Point mutations in a nanobody against a RelE/ParE family toxin

The starting design is a 125-residue nanobody (VHH), modelled with its CDR loops against helix and strand residues of a bacterial RelE/ParE family toxin from a type II toxin-antitoxin system. All structures and binding changes described here are computed predictions, not measurements.

Target sequence: MPKLEFTNAALRDYKKLASAMIDRINRSIDGLETNPLPPGHRKFTAEETLYRVRVGDYRIIYDYHDGSDTLTVTRIRHRREVYR

Starting design: QVQLVESGGGSVQAGGSLRLSCAASGSTSRIKAIGWFRQAPGKEREGVAALLIIFEKTYYADSVKGRFTVSLDNAKNTVYLQMNSLKPEDTALYYCAAALSFYFTWDKPGDYNYWGQGTQVTVSA

A model of the two together, with the target as the first chain:
């Protein structure tokens, strides 16, 4: 199981989450600790270590290298902001 | 494996203050939240306050809002409960508990994986 880390940007994104989304985001983050590459994950860019998972209208964007003991959540963004 | 040890309990007059400590040891990197619970004789254990550590999100029972504050000292792996303006009805055995999930109901004892032994707080009129 990787150690979960969060960038300052991800922590700021978390504070902006709608109250209704907090429980769902927390559940998804718990899931990434257990399985860093869950069903429905996608590579975010051409970079091989940057991934995303979908939670409603939000995306959790994270950096993970196979065999690493660290998973770093870099952003938690609304889907309309992800491709900017 | 996680161990939790409470300290800082004692007797105080109404209106006084106490600071409880919850020191964690063992596999502390797995702890996502610390909750404070209390139980008075003949009553059910109730949630008092909690801290979701990484996100610095705090929770308080309505009965303690504005009087109690939870905080963290990362260097010491210790969570504090600062209790101000204490009332006789705050008299109870206080427990800290650790949750290993980000998803939890903050005042539900069953969502916590590890528990301390408790520290007594007594508030006299």
């Amino acid at each position: 199981m990787p150690k979960l880390e969060f960038t300052n940007a991800a922590l700021r994104d978390y504070k902006k989450l709608a109250s209704a989304m907090i429980d769902r985001i927390n559940r998804s983050i718990d899931g990434l600790e257990t399985n860093p590459l869950p069903p429905g994950h996608r590579k975010f860019t051409a970079e091989e270590t940057l991934y995303r998972v979908r939670v409603g209208d939000y995306r959790i964007i994270y950096d993970y290298h196979d065999g690493s003991d660290t998973l770093t959540v870099t952003r938690i963004r609304h889907r309309r902001e992800v491709y900017r | 494996q996680v161990q939790l040890v409470e300290s800082g309990g004692g007797s105080v007059q109404a209106g006084g203050s106490l600071r409880l400590s919850c020191a964690a040891s063992g596999s502390t990197s797995r702890i996502k939240a610390i909750g404070w619970f209390r139980q008075a004789p003949g009553k059910e254990r109730e949630g008092v306050a909690a801290l979701l550590i990484i996100f610095e999100k705090t929770y308080y029972a309505d009965s303690v809002k504005g009087r109690f504050t939870v905080s963290l000292d990362n260097a010491k792996n210790t969570v504090y409960l600062q209790m101000n303006s204490l009332k006789p009805e705050d008299t109870a055995l206080y427990y800290c508990a650790a949750a290993l999930s980000f998803y939890f109901t903050w005042d539900k004892p069953g969502d916590y994986n590890y528990w301390g032994q408790g520290t007594q707080v007594t508030v006299s009129a």

Numbering is sequential along each chain and follows no antibody scheme. In CDR1, K32 forms a salt bridge with target E33. In CDR2, I54 rests on target strand residue F6, and F55 lies against target F6, L11 and Y14. In CDR3, F102 spans target L4, F6, N26, I29 and D30, with backbone hydrogen bonds to N26 and D30. Its neighbour Y103 lies along target helix residues D23, N26 and R27, with a hydrogen bond to R27 and a backbone hydrogen bond to D30. Each variant is made from, and compared with, the best design so far, called the incumbent.

(1) The Y103W variant's predicted affinity is lower than that of the starting design. Tyrosine fits along the target helix and hydrogen bonds to R27, whereas the tryptophan variant cannot be placed reliably. The larger ring, which lacks the hydroxyl, may suit this surface poorly.

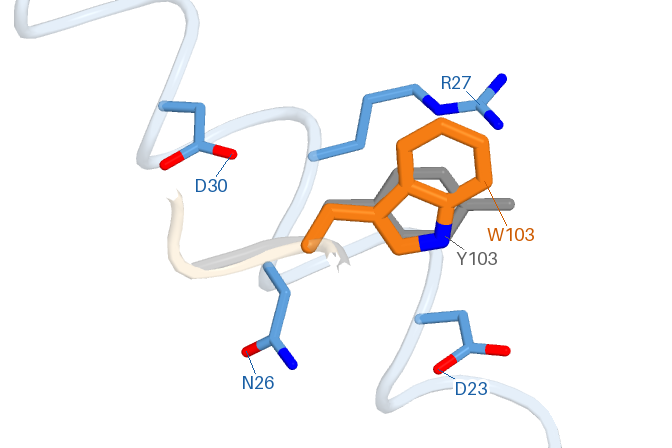
Y103W beside target D23, N26, R27 and D30, with the old side chain gray, the new one orange and target residues blue. Here and below, any dashes link polar atoms that lie close in one sampled model; the discussion ignores those that don't recur across predictions.

(2) When I54V is assessed, it is predicted to bind more strongly, and it becomes the incumbent. Valine keeps isoleucine's contact with target F6 and is likewise β-branched, but one carbon smaller. It may fit more easily there, although the unchanged contact does not explain the gain.

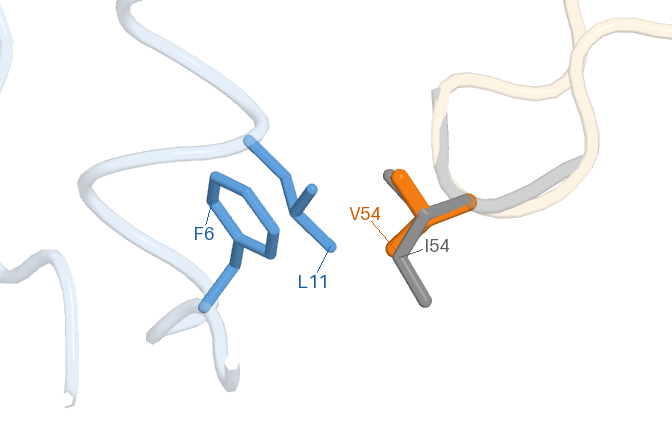
I54V beside target F6 and L11.

(3) The F102I variant is dropped, with far worse modelled binding. Isoleucine still meets target N26 and I29, but loses the packing against L4, F6 and D30 and the backbone hydrogen bond to N26. Bridging strand and helix apparently takes the reach of the phenyl ring as well as hydrophobicity.

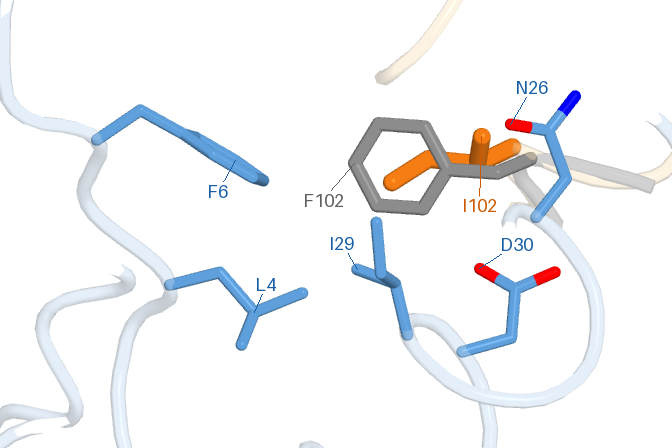
F102I among target L4, F6, N26, I29 and D30.

(4) The mutation V54P is made, and the outcome is a large decline in predicted binding. Proline retains target F6 and adds L11. Elsewhere, binder S101 gains a hydrogen bond to target D30, while binder Y103 loses its packing against target N26. Proline restricts the backbone and removes its amide hydrogen, which may distort CDR2 at a cost the new contacts cannot repay.

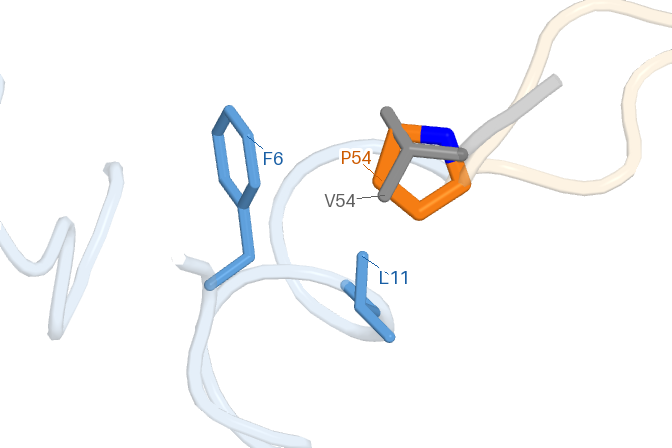
V54P beside target F6 and L11.

(5) Against the incumbent, F55L is computed to bind far worse. Phenylalanine covers the hydrophobic patch of target F6, L11 and Y14, but leucine yields no dependable binding mode. A broad, flat ring probably suits these partly aromatic surroundings better than a smaller aliphatic group.

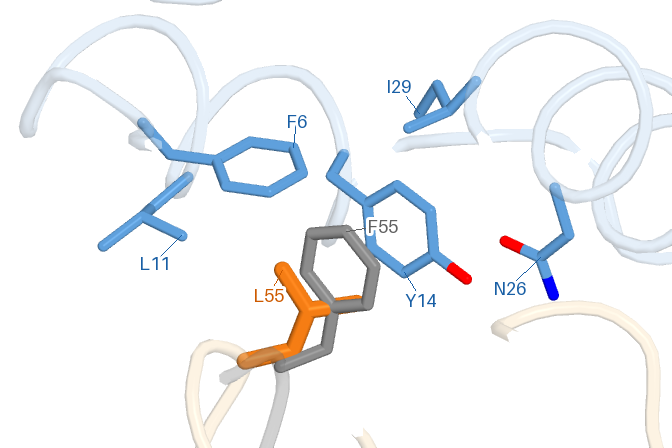
F55L with target F6, L11, Y14, N26 and I29.

(6) The F55I variant's affinity is expected to be much lower than the incumbent's. Its position on the target is uncertain, so no contacts can be assigned. Isoleucine is strongly hydrophobic, which suggests that the fit against target F6, L11 and Y14 also depends on shape.

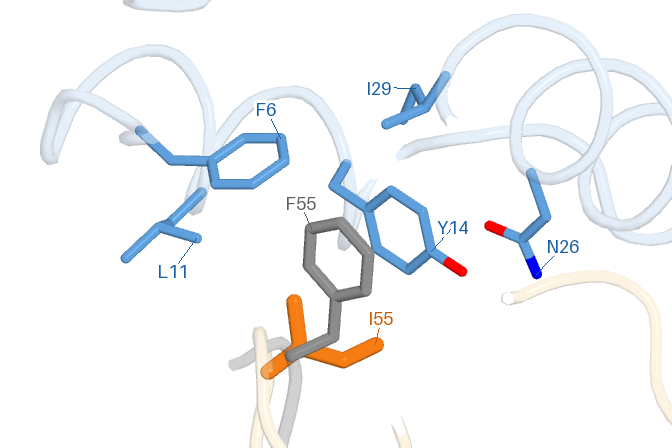
F55I, superimposed on the earlier design's pose, with target F6, L11, Y14, N26 and I29.

(7) On assessment, L100I is predicted to bind far less strongly than the incumbent. This CDR3 leucine only grazes target E33, and isoleucine makes no lasting target contact, while binder S101 gains a hydrogen bond to target D30. These small changes do not account for the loss. Branching next to the backbone might disturb the loop that presents F102 and Y103.

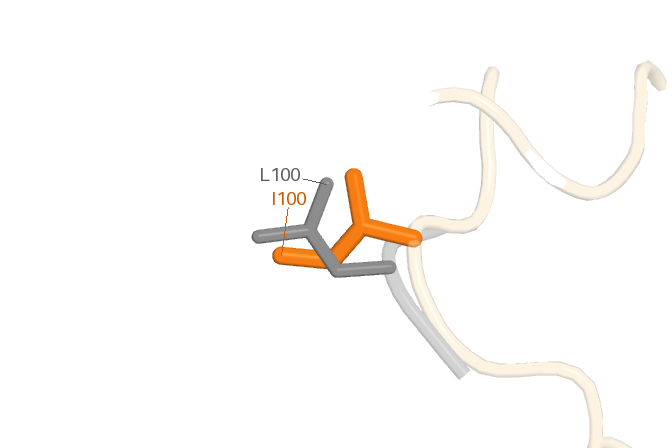
L100I, with no target residue near enough to be drawn.

(8) The F55M variant is set aside, its computed binding being far weaker. Methionine reaches target F6 and Y14 but loses L11. New polar contacts do not compensate: a salt bridge from binder E56 to target K15, and a hydrogen bond from binder S101 to target D30. The flexible chain seems to cover the patch less fully than the ring.

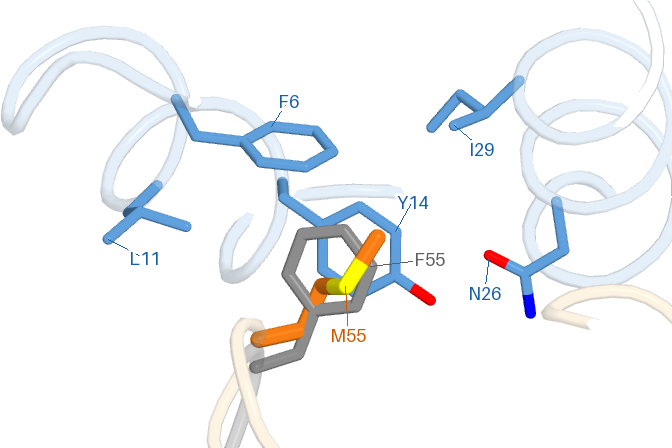
F55M with target F6, L11, Y14, N26 and I29.

(9) Introducing F102R brings a steep decline in predicted binding. The variant has no well-defined placement on the target. Arginine puts a charge where phenylalanine meets target L4, F6 and I29, and burying it would probably be costly despite the acidic D30 nearby.

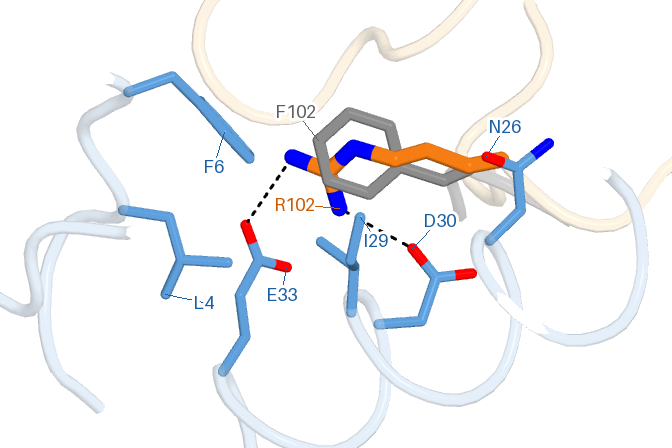
F102R among target L4, F6, N26, I29, D30 and E33.

(10) Relative to the incumbent, F55E is modelled as a far poorer binder. No trustworthy arrangement of the complex emerges. Glutamate removes the ring and offers target F6, L11 and Y14 a carboxylate that prefers water, a likely mismatch for this patch.

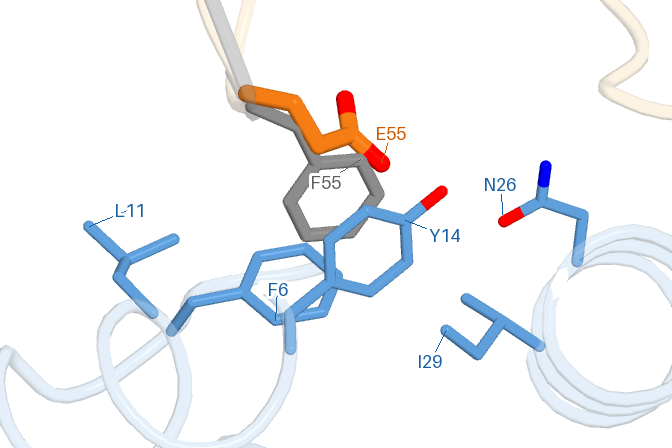
F55E, superimposed on the earlier design's pose, with target F6, L11, Y14, N26 and I29.

(11) The L52W variant's predicted affinity is far below the incumbent's. This CDR2 leucine lightly brushes target Y14 and N26, and with tryptophan the binding geometry becomes uncertain. Light contact need not mean spare room, and the indole may crowd the target or the binder's own loops.

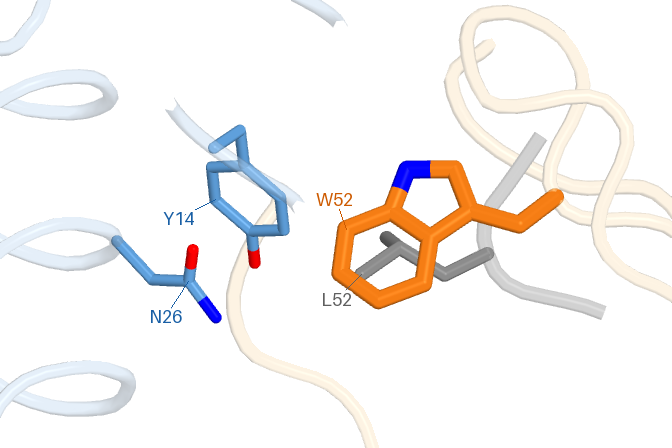
L52W beside target Y14 and N26.

(12) When W106F is assessed, it binds more strongly in the prediction and is carried forward with I54V. Neither ring at this CDR3 position contacts the target consistently, but binder F55 now also reaches target I29. The benefit may be indirect, with the smaller ring letting the loops settle closer to the target.

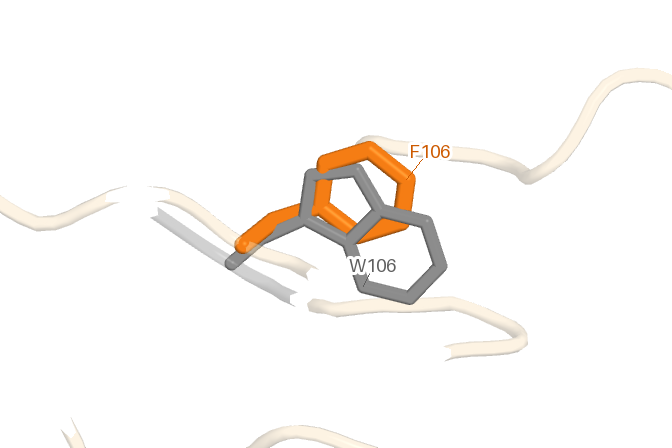
W106F, with no target residue close enough to be shown.

(13) The Y103Q variant is dropped, as it is expected to bind less well. Glutamine preserves the packing against target N26 and R27 and the hydrogen bonds to R27 and D30, and binder S101 gains a hydrogen bond to target D30. Contact with target D23 is lost, however. Together with Y103W, this suggests that tyrosine's size and shape matter beyond hydrogen bonding.

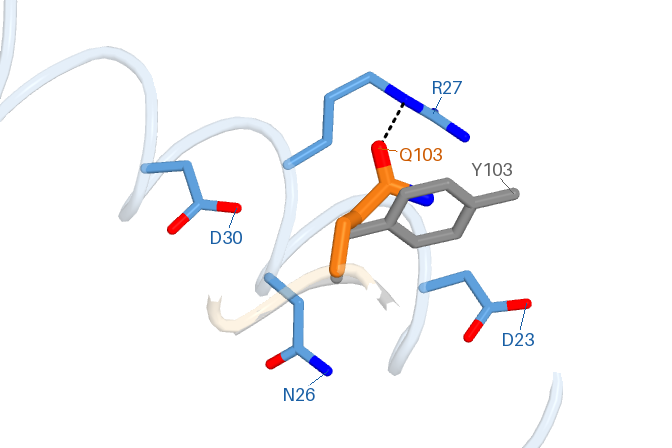
Y103Q beside target D23, N26, R27 and D30.

(14) The mutation S101R is made, and predicted binding improves, so it joins the incumbent. Serine at this CDR3 position scarcely reaches target D30, whereas arginine packs against it. A long, positively charged side chain plausibly complements this acidic part of the helix, although no salt bridge is modelled for it.

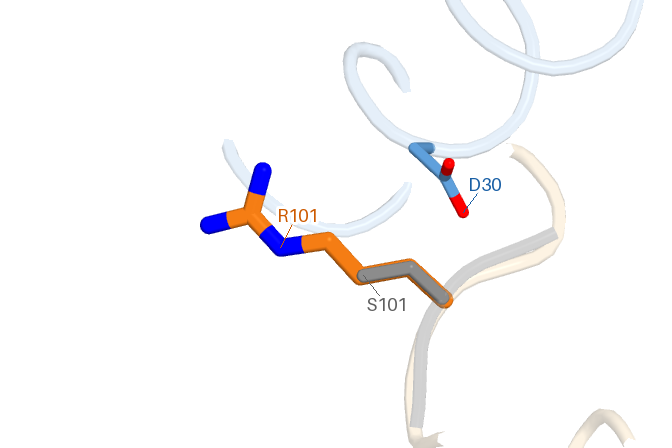
S101R beside target D30.

(15) Against the incumbent, T105S gives roughly equivalent computed binding and is not retained. Neither side chain at this CDR3 position holds a contact with the target, so threonine's extra methyl group appears to matter little.

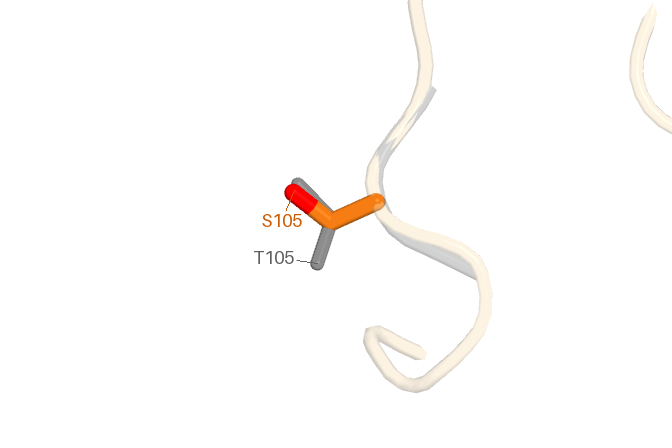
T105S, with no target residue near enough to be drawn.

(16) The L52I variant's predicted affinity is about the same as that of the incumbent, which stays in place. Isoleucine skims target Y14 and N26 as leucine does, and binder F102 loses contact with target L4 at no evident cost. The position seems to tolerate a change of branching better than added bulk.

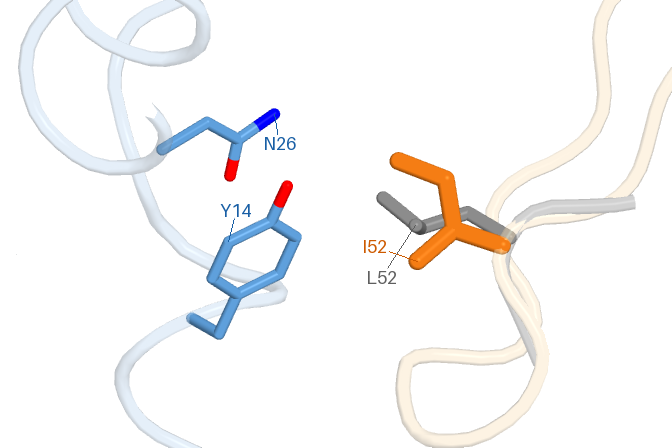
L52I beside target Y14 and N26.

The best design overall carries I54V, S101R and W106F. It is predicted to bind far better than the starting design, and its interface is modelled with confidence.

Final design: QVQLVESGGGSVQAGGSLRLSCAASGSTSRIKAIGWFRQAPGKEREGVAALLIVFEKTYYADSVKGRFTVSLDNAKNTVYLQMNSLKPEDTALYYCAAALRFYFTFDKPGDYNYWGQGTQVTVSA

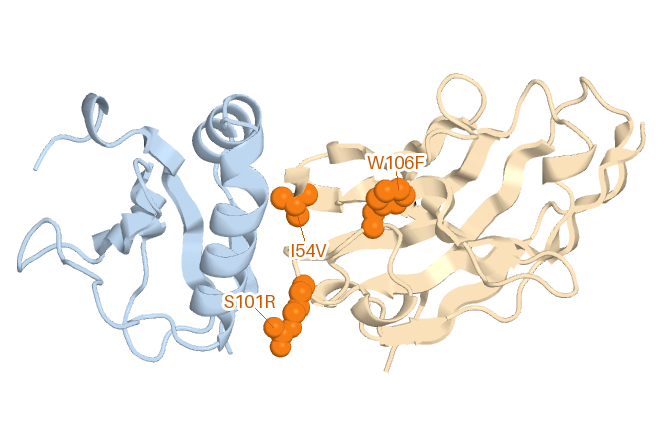
The final complex, with the target pale blue, the binder pale orange and side chains that differ from the start as orange spheres.

For this target, the predictions favor a binder built around aromatic side chains. Phenylalanine at binder position 55 covers target F6, L11, Y14 and I29, and phenylalanine at 102 bridges the target's strand and helix. Every aliphatic or charged replacement tried at either position is strongly disfavored, as is methionine at 55. Tyrosine at 103, lying along target D23, N26 and R27, is preferred to both tryptophan and glutamine.

Around this core, the predictions favor valine at binder position 54 against target F6, arginine at 101 against target D30, and phenylalanine over tryptophan at 106. Binder K32 keeps its salt bridge with target E33, although no mutation tests its value. Changes to avoid are proline at 54, tryptophan at 52 and isoleucine at 100, even though the leucines at 52 and 100 hardly meet the target. Added polar contacts are no assurance of better predicted binding, particularly when aromatic packing is lost.